Researcher: A tyrosine on one of the target's loops lies among the antibody's CDR-H2 side chains. The target is a dinitrogenase iron-molybdenum cofactor biosynthesis domain-containing protein from a Candidatus Bathyarchaeota archaeon.

Target sequence: MTSMNGLKIAVPTKSHAGLEDTVSEVFGKAKTFTIVEVENSQIKNVRVIENPAASYDYGAGPVAVKTLADLKVNCVMAVEFGPGASGLLEHYGIKKILVKPNTKVEDVVKENLVKLKV

Starting antibody Fv: VH: QVQLVQSGAEVKKPGASVKVSCKGSGYTFTLDPIHWVRQAPGQRLEWIGEILPLFSLPKYNQKFKGRVTLTVDISASTAYMELSSLRSEDTAVYYCARFSLIRTPGLGKDIWGQGTLVTVSS VL: DVVMTQSPLSLPVTPGEPASISCRSSQSLLDSPGYERLNWYLQKPGQSPQLLIYGASNRASGVPDRFSGSGSGTDFTLKISRVEAEDVGVYYCMQSLETPYTFGQGTKVEIK

The predicted pose of the binder on its target:
């Protein structure tokens, strides 16, 4: 159970530019994840991690989901979720929000905050 | 207090095998690849391979493929490296490590085991 | 395999003086997302390696700001602005662009 004082939002991303990065078109084999912490509808922290699953031939979706679950992520904003990843995200209670490709991370997070119970 | 603790030193004869353990504590032993690196006396560090614990997915330095096996026991939070057909040039300190996946400035941090000396002599 | 070449291999220094170590790779270390896959490590006498710099220029957690990394592509530099006694040991660069990951020869920094 995550803290009710803030939310951790994961966005699969193409580089390591943080809020200025763009949403990756894939979830499981995204190069990086940008983790955005939001409190009181304001972005408080941003960090970027390498996706450990990106370098493996298979199992990427489940590995990515487990990585995000262990980071206590509440929500993933992504262009798509593979069937293996989608079921696991639901199992861990991680909310899924579908977003447009090639959108800036900062914009995606801000535009979709209303969909989260805060 | 996040640690990787390795098994003790080993003395082996040529042709034998050695299995070095690497036990993690203070963190979840499923997320990040565990790497193995060795250092022969007076030599540079040499990467042996890595294993992604959740699915036991290893990658090997081709120099060691066929002689090295990386495994993990998630319930015991322990990774293992087994090296077979030992030769005198395999004498080295063997390290396990968790390399940081963080790309954000200032937050990256590695965790290395203390090293395990393996001596191969006749 | 990517070859990593350090210079100098031995670097005697006076405490309080700056130090500079060069690392050259046989190929560019810039990955497709635009990250330099070059790390610097310090191995103090009798200890395991410890991460100093990642991504060519990012100080690892807890590393003093007297350490700085620079460079891109194939040429990289580690600088220590004012060497302290606790900085003695062997410094290694490492590339993580392609497996097998490879290290430089090491640069032994010692107080003269």
């Amino acid at each position: 159970m995550t803290s009710m004082n803030g939310l951790k939002i994961a966005v699969p991303t193409k580089s390591h530019a943080g809020l200025e990065d763009t949403v990756s078109e894939v979830f499981g084999k995204a190069k990086t994840f940008t983790i955005v912490e939001v409190e009181n509808s304001q972005i408080k922290n941003v960090r970027v991690i390498e996706n450990p699953a990106a370098s493996y031939d298979y199992g990427a979706g489940p590995v990515a989901v487990k990585t995000l679950a262990d980071l206590k992520v509440n929500c993933v904003m992504a262009v798509e979720f593979g069937p293996g990843a989608s079921g696991l995200l639901e199992h861990y209670g991680i909310k899924k929000i579908l977003v447009k490709p090639n959108t800036k991370v900062e914009d995606v997070v801000k535009e979709n905050l209303v969909k989260l119970k805060v | 207090q996040v640690q990787l603790v390795q098994s003790g030193a080993e003395v082996k004869k040529p042709g034998a095998s050695v299995k070095v353990s690497c036990k993690g504590s203070g963190y979840t032993f499923t997320l990040d690849p565990i790497h193995w690196v060795r250092q022969a006396p007076g030599q540079r560090l040499e990467w042996i391979g890595e294993i992604l614990p959740l699915f036991s997915l290893p990658k090997y330095n081709q120099k060691f493929k066929g002689r090295v096996t990386l495994t993990v026991d998630i319930s015991a939070s322990t990774a293992y490296m087994e090296l077979s057909s030992l030769r005198s040039e395999d004498t080295a300190v063997y390290y396990c490590a968790r390399f940081s996946l963080i790309r954000t400035p200032g937050l990256g941090k590695d965790i290395w085991g203390q090293g395990t000396l393996v001596t191969v002599s006749s | 395999d990517v070859v990593m070449t350090q210079s100098p291999l031995s670097l005697p220094v006076t405490p309080g003086e700056p130090a500079s170590i060069s690392c050259r790779s046989s190929q560019s270390l810039l990955d497709s997302p635009g990250y330099e896959r070059l790390n610097w490590y310090l191995q103090k006498p009798g200890q395991s390696p410890q991460l100093l710099i990642y991504g060519a220029s990012n100080r690892a957690s807890g590393v003093p700001d007297r350490f700085s990394g620079s460079g891109s592509g194939t040429d990289f530099t580690l600088k220590i602005s004012r060497v302290e006694a606790e900085d003695v040991g062997v410094y290694y660069c490492m590339q993580s662009l392609e497996t097998p990951y490879t290290f430089g020869q090491g640069t032994k920094v010692e107080i003269k």

Modeller: That tyrosine is Y56. Numbering is sequential along each chain, with H: marking the heavy chain, L: the light chain, and no prefix the target. Every structure and binding effect here is computed, not measured.

Researcher: Call the running best design the template. In CDR-H1, H:L31 rests against T67 and D70 on the target's helix. Would H:L31K hurt the binder's grip?

Modeller: Yes, predicted binding weakens. No reliable pose emerges, but this spot may prefer a nonpolar side chain despite the nearby acid.

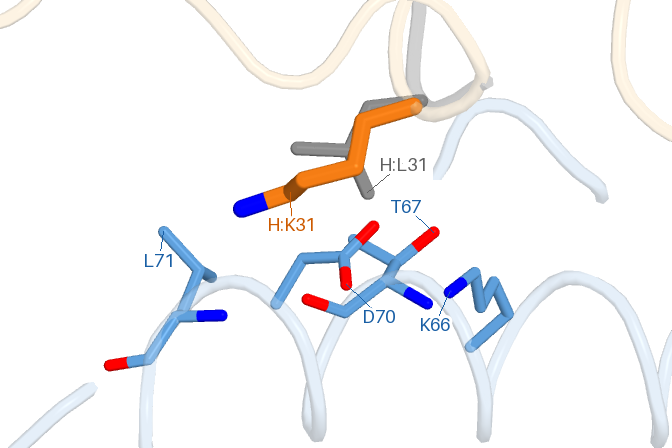
H:L31K laid onto the template's pose, with the old side chain gray, the new one orange, and target residues K66, T67 and D70 blue. Only one of the repeated predictions is pictured each time, with dashes for its possible hydrogen bonds; the text goes by what most predictions agree on, which may be fewer bonds.

Researcher: In CDR-H3, H:L101 pairs backbones with E50 and touches E50 and P52. Does H:L101Y make the binder stick better?

Modeller: No, modelled binding is much worse, and the placement is uncertain. The ring may be too bulky to let the backbones pair.

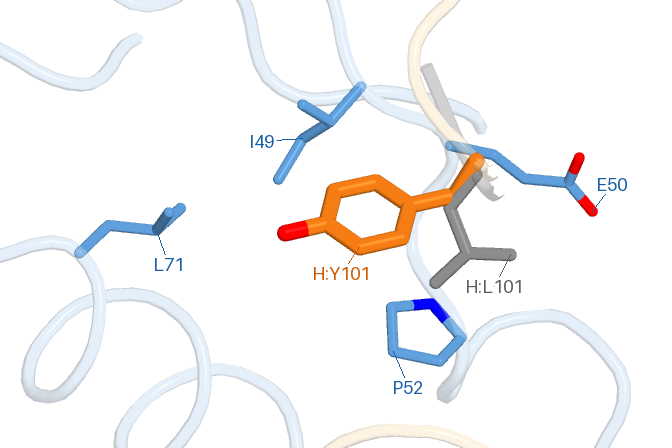
H:L101Y overlaid on the template's pose, near E50 and P52.

Researcher: In CDR-H2, H:L57 touches Y56 and Y58, and its backbone hydrogen-bonds to Y56. H:L57F would impair recognition. True?

Modeller: Not true; predicted recognition stays steady. The hydrogen bond goes, but phenylalanine still meets both tyrosines, which apparently suffices. The template keeps leucine.

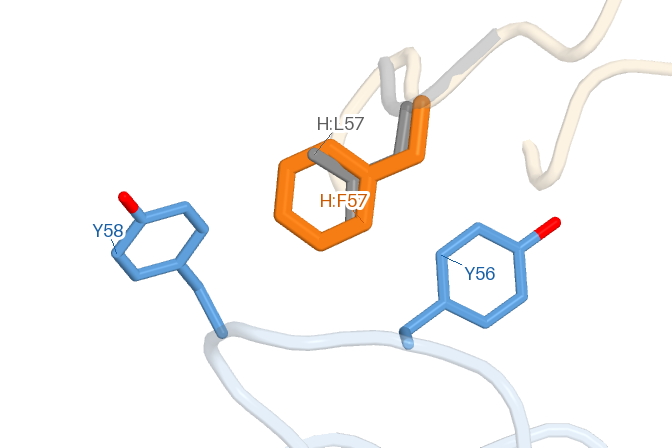
H:L57F beside Y56 and Y58.

Researcher: In CDR-L1, L:P33 lies against S15 and K31. Is the L:P33A mutant a better binder than the template?

Modeller: Yes, it is predicted to be, and it becomes the template. Alanine keeps those contacts, while H:F55 gains one with G59. Removing proline's ring may let the loop settle.

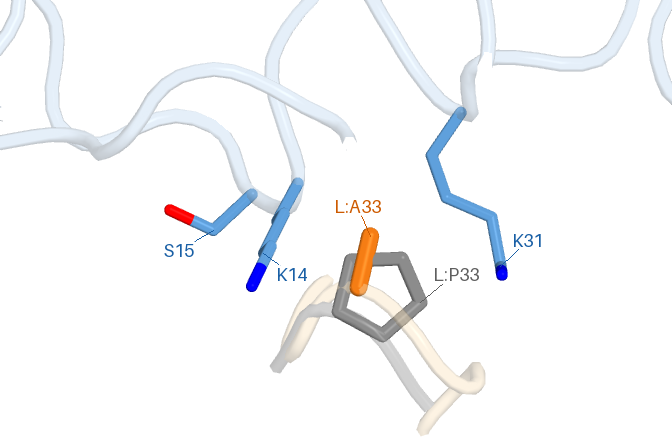
L:P33A beside S15 and K31.

Researcher: H:E50, in CDR-H2, hydrogen-bonds to Y56. Where does H:E50F land relative to the template?

Modeller: Far below it in the predictions, without a dependable pose. Phenylalanine cannot replace that bond and may crowd the tyrosine.

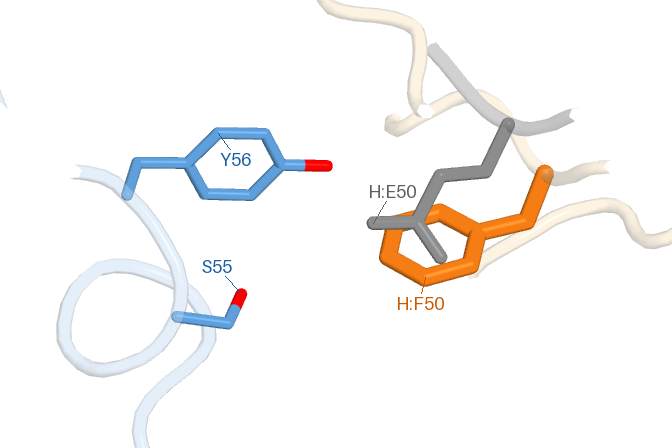
H:E50F beside S55 and Y56.

Researcher: H:L57 still touches Y56 and Y58. Describe how predicted affinity responds to H:L57I.

Modeller: It holds steady, and leucine stays. Isoleucine touches the same rings, suggesting that hydrophobic contact matters more here than exact shape.

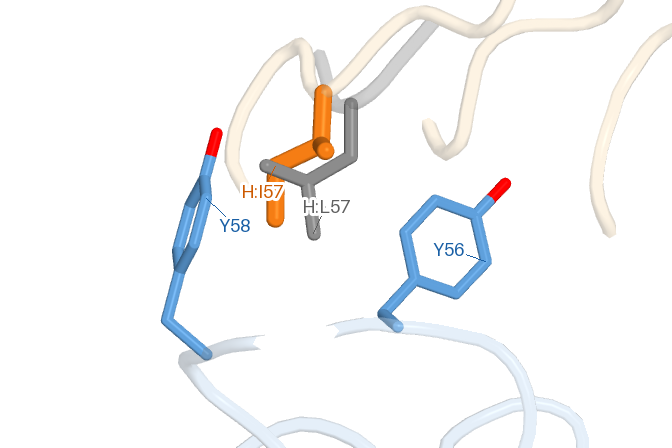
H:L57I beside Y56 and Y58.

Researcher: H:L107, in CDR-H3, leans on R47 in a target strand. Would H:L107F hurt the grip?

Modeller: Yes, predicted binding weakens greatly. The complex is too uncertain to interpret, though a ring may not fit beside R47.

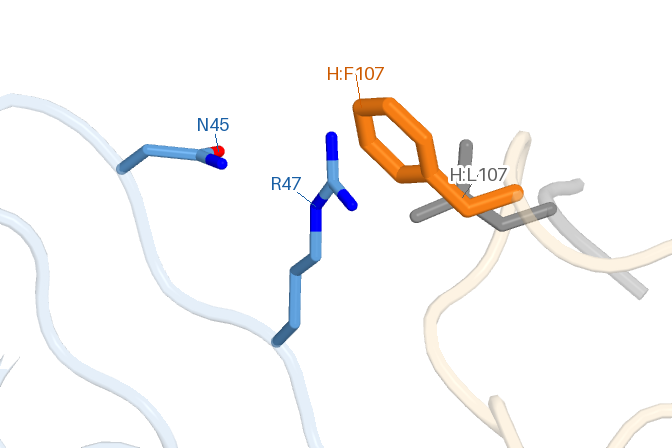
H:L107F beside N45 and R47.

Researcher: L:A33 contacts S15 and K31. Does L:A33V improve binding?

Modeller: No, computed binding is far worse, with no trustworthy placement. Since alanine also beats proline, the position probably favors a small side chain.

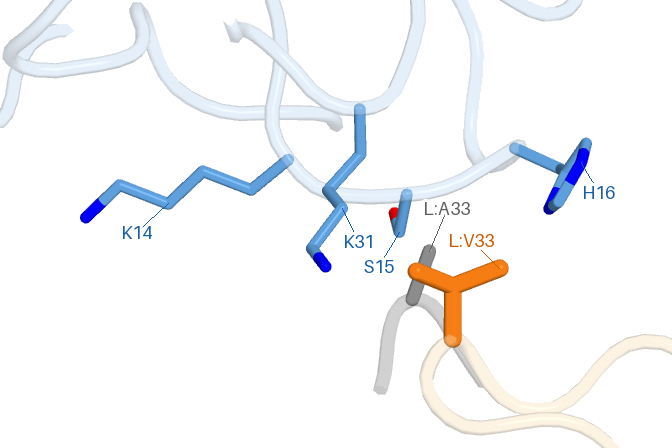
L:A33V beside S15, H16 and K31.

Researcher: H:T104, in CDR-H3, touches R47 and hydrogen-bonds to the V48 backbone. H:T104V would impair recognition. True?

Modeller: True, predicted recognition suffers badly, and the pose is unresolved. Valine has threonine's shape without its hydroxyl, so a lost hydrogen bond is the likely cause.

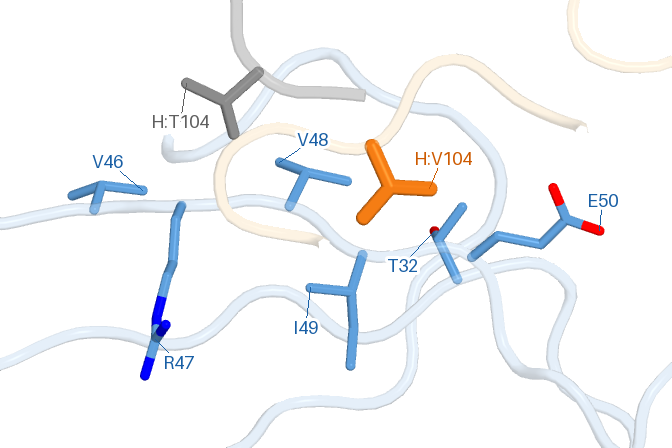
H:T104V overlaid on the template's pose, near R47 and V48.

Researcher: H:L52, in CDR-H2, contacts Y56 and the helix residue V63. Is H:L52W a better binder than the template?

Modeller: No, it is predicted to be much poorer and cannot be placed reliably. Tryptophan probably overfills the space between loop and helix.

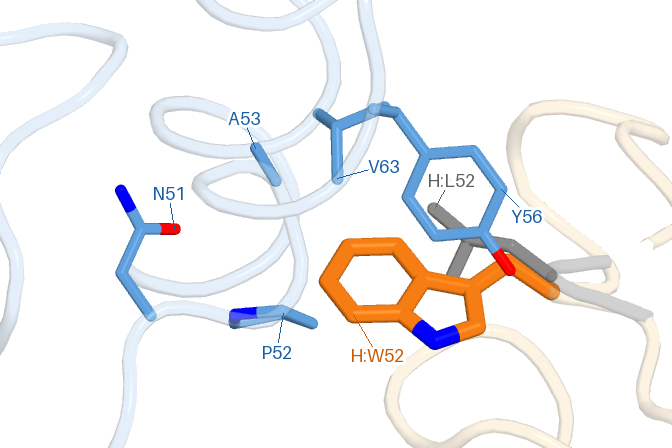
H:L52W overlaid on the template's pose, near Y56 and V63.

Researcher: Return to H:T104, against R47 and bonded to the V48 backbone. Where does H:T104S land?

Modeller: Far below the template in predicted binding, with uncertain geometry. Serine keeps the hydroxyl but lacks the methyl. Together with valine, this suggests that both groups matter.

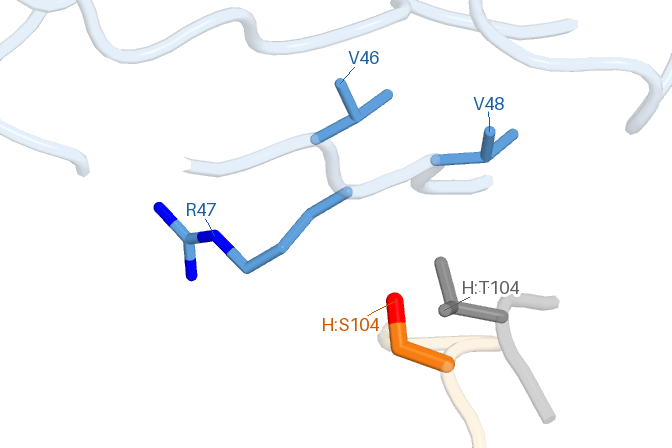
H:T104S beside V46, R47 and V48.

Researcher: Its neighbor H:R103 touches H16 and T32, pairs backbones with V48, and forms a salt bridge with E50. What does H:R103V do to predicted affinity?

Modeller: Predicted affinity falls. Valine keeps the backbone bond and lies against V48 and E50, but that apparently cannot replace arginine's charge and reach.

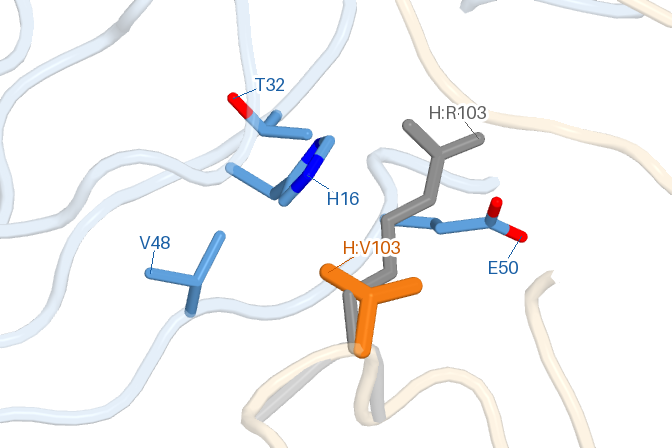
H:R103V beside H16, T32, V48 and E50.

Researcher: In the current template, H:L31 touches K66, T67 and D70. Would H:L31V hurt the grip?

Modeller: No, predicted binding improves greatly, and this mutant becomes the template. Valine keeps K66 and T67 and trades D70 for V63. A compact nonpolar group seems to suit this helix better than the longer leucine or lysine.

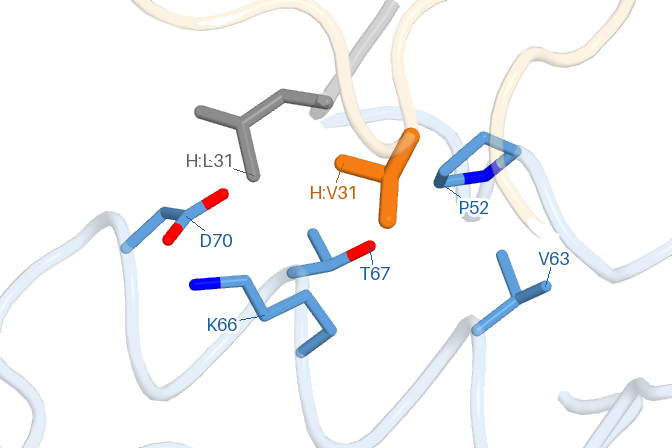
H:L31V beside V63, K66, T67 and D70.

Researcher: H:K59, in CDR-H2, lies against Y56 and hydrogen-bonds to the side chain and backbone of S55. Does H:K59V make the binder stick better?

Modeller: No, modelled binding is far worse, and no clear pose emerges. The likely reason is that valine lacks the length and amino group to bond with S55.

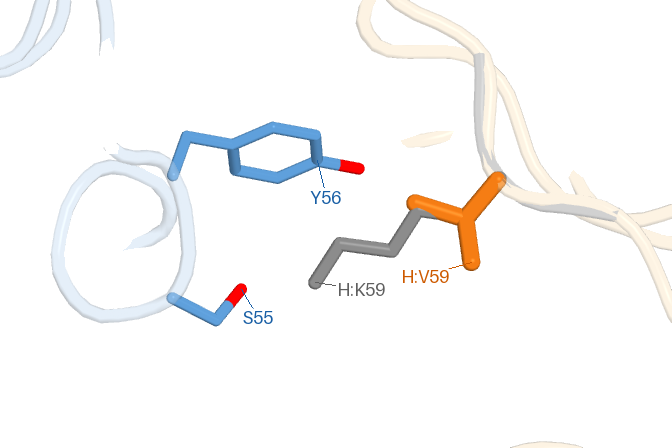
H:K59V overlaid on the template's pose, near S55 and Y56.

Researcher: H:T30, in CDR-H1, touches K66 and hydrogen-bonds to D70. H:T30I would impair recognition. True?

Modeller: True, predicted recognition is severely impaired. The new contacts are uncertain, but removing the hydroxyl probably deprives D70 of its partner.

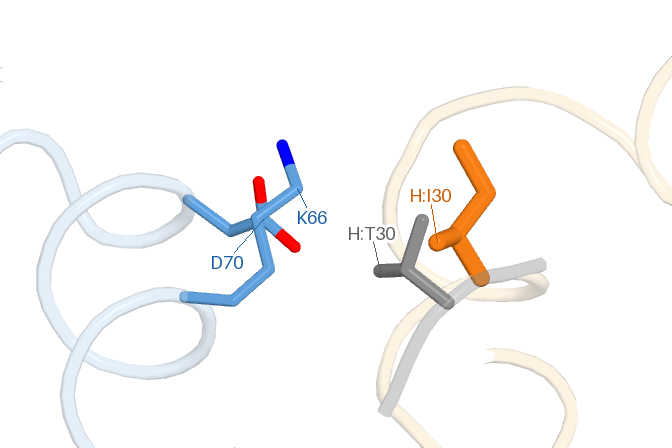
H:T30I overlaid on the template's pose, near K66 and D70.

Researcher: In CDR-L1, the backbone of L:G34 hydrogen-bonds to the target's H16. Is L:G34T a better binder than the template?

Modeller: No, it is predicted to be poorer. Threonine loses that bond and only grazes S15, while L:A33 loses K31. A new salt bridge from L:D31 to K31 and contact between H:P33 and P52 do not compensate. Glycine may permit a loop shape that threonine resists.

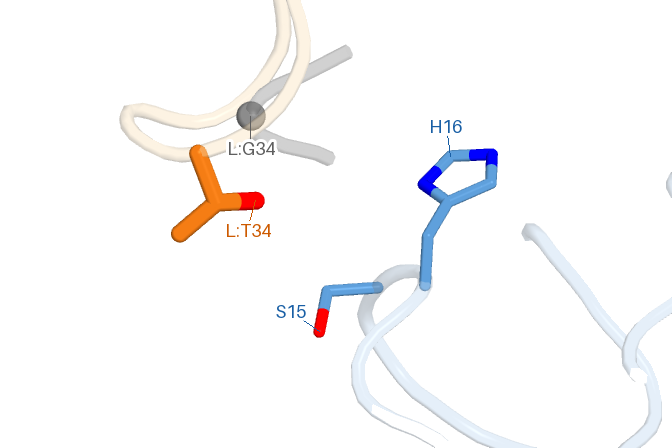
L:G34T beside S15 and H16.

Researcher: H:I102, in CDR-H3, only brushes V48 and I49. Where does H:I102E land?

Modeller: Above the template in predicted binding, so the change is kept. Glutamate forms a salt bridge with R47, probably putting an underused position to work.

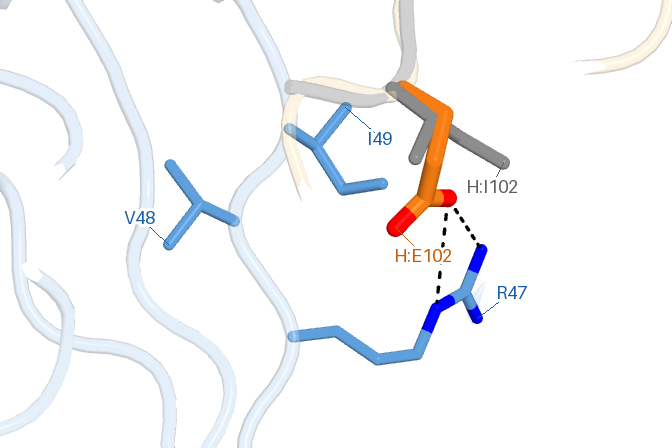
H:I102E beside R47, V48 and I49.

Researcher: Which design ranks highest overall?

Modeller: The one carrying L:P33A, H:L31V and H:I102E. Its predicted binding is far better than the start's, and its interface is modelled with confidence.

Final sequence: VH: QVQLVQSGAEVKKPGASVKVSCKGSGYTFTVDPIHWVRQAPGQRLEWIGEILPLFSLPKYNQKFKGRVTLTVDISASTAYMELSSLRSEDTAVYYCARFSLERTPGLGKDIWGQGTLVTVSS VL: DVVMTQSPLSLPVTPGEPASISCRSSQSLLDSAGYERLNWYLQKPGQSPQLLIYGASNRASGVPDRFSGSGSGTDFTLKISRVEAEDVGVYYCMQSLETPYTFGQGTKVEIK

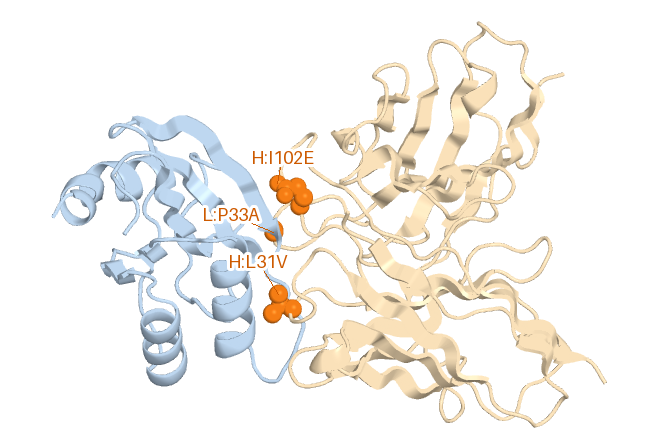
The whole final complex, with the target pale blue, the binder pale orange, and side chains that differ from the start as orange spheres.

Researcher: What does this target want from a binder?

Modeller: Along the strand from R47 to E50, the predictions favor backbone pairing with CDR-H3 and complementary charges: H:E102 facing R47, and H:R103 facing E50. They also favor threonine at H:104, and leucine over the aromatics tried at H:101 and H:107.

Around Y56, they favor hydrogen bonds from H:E50 and H:K59 and leucine at H:52, while H:57 accepts leucine, isoleucine or phenylalanine. On the helix, they favor a hydroxyl at H:30 and compact valine at H:31. Near S15 and H16, they favor small residues, alanine at L:33 and glycine at L:34.

The changes to avoid, by these predictions, add bulk at apparently snug positions or replace a hydrogen-bonding or salt-bridging side chain with a nonpolar one.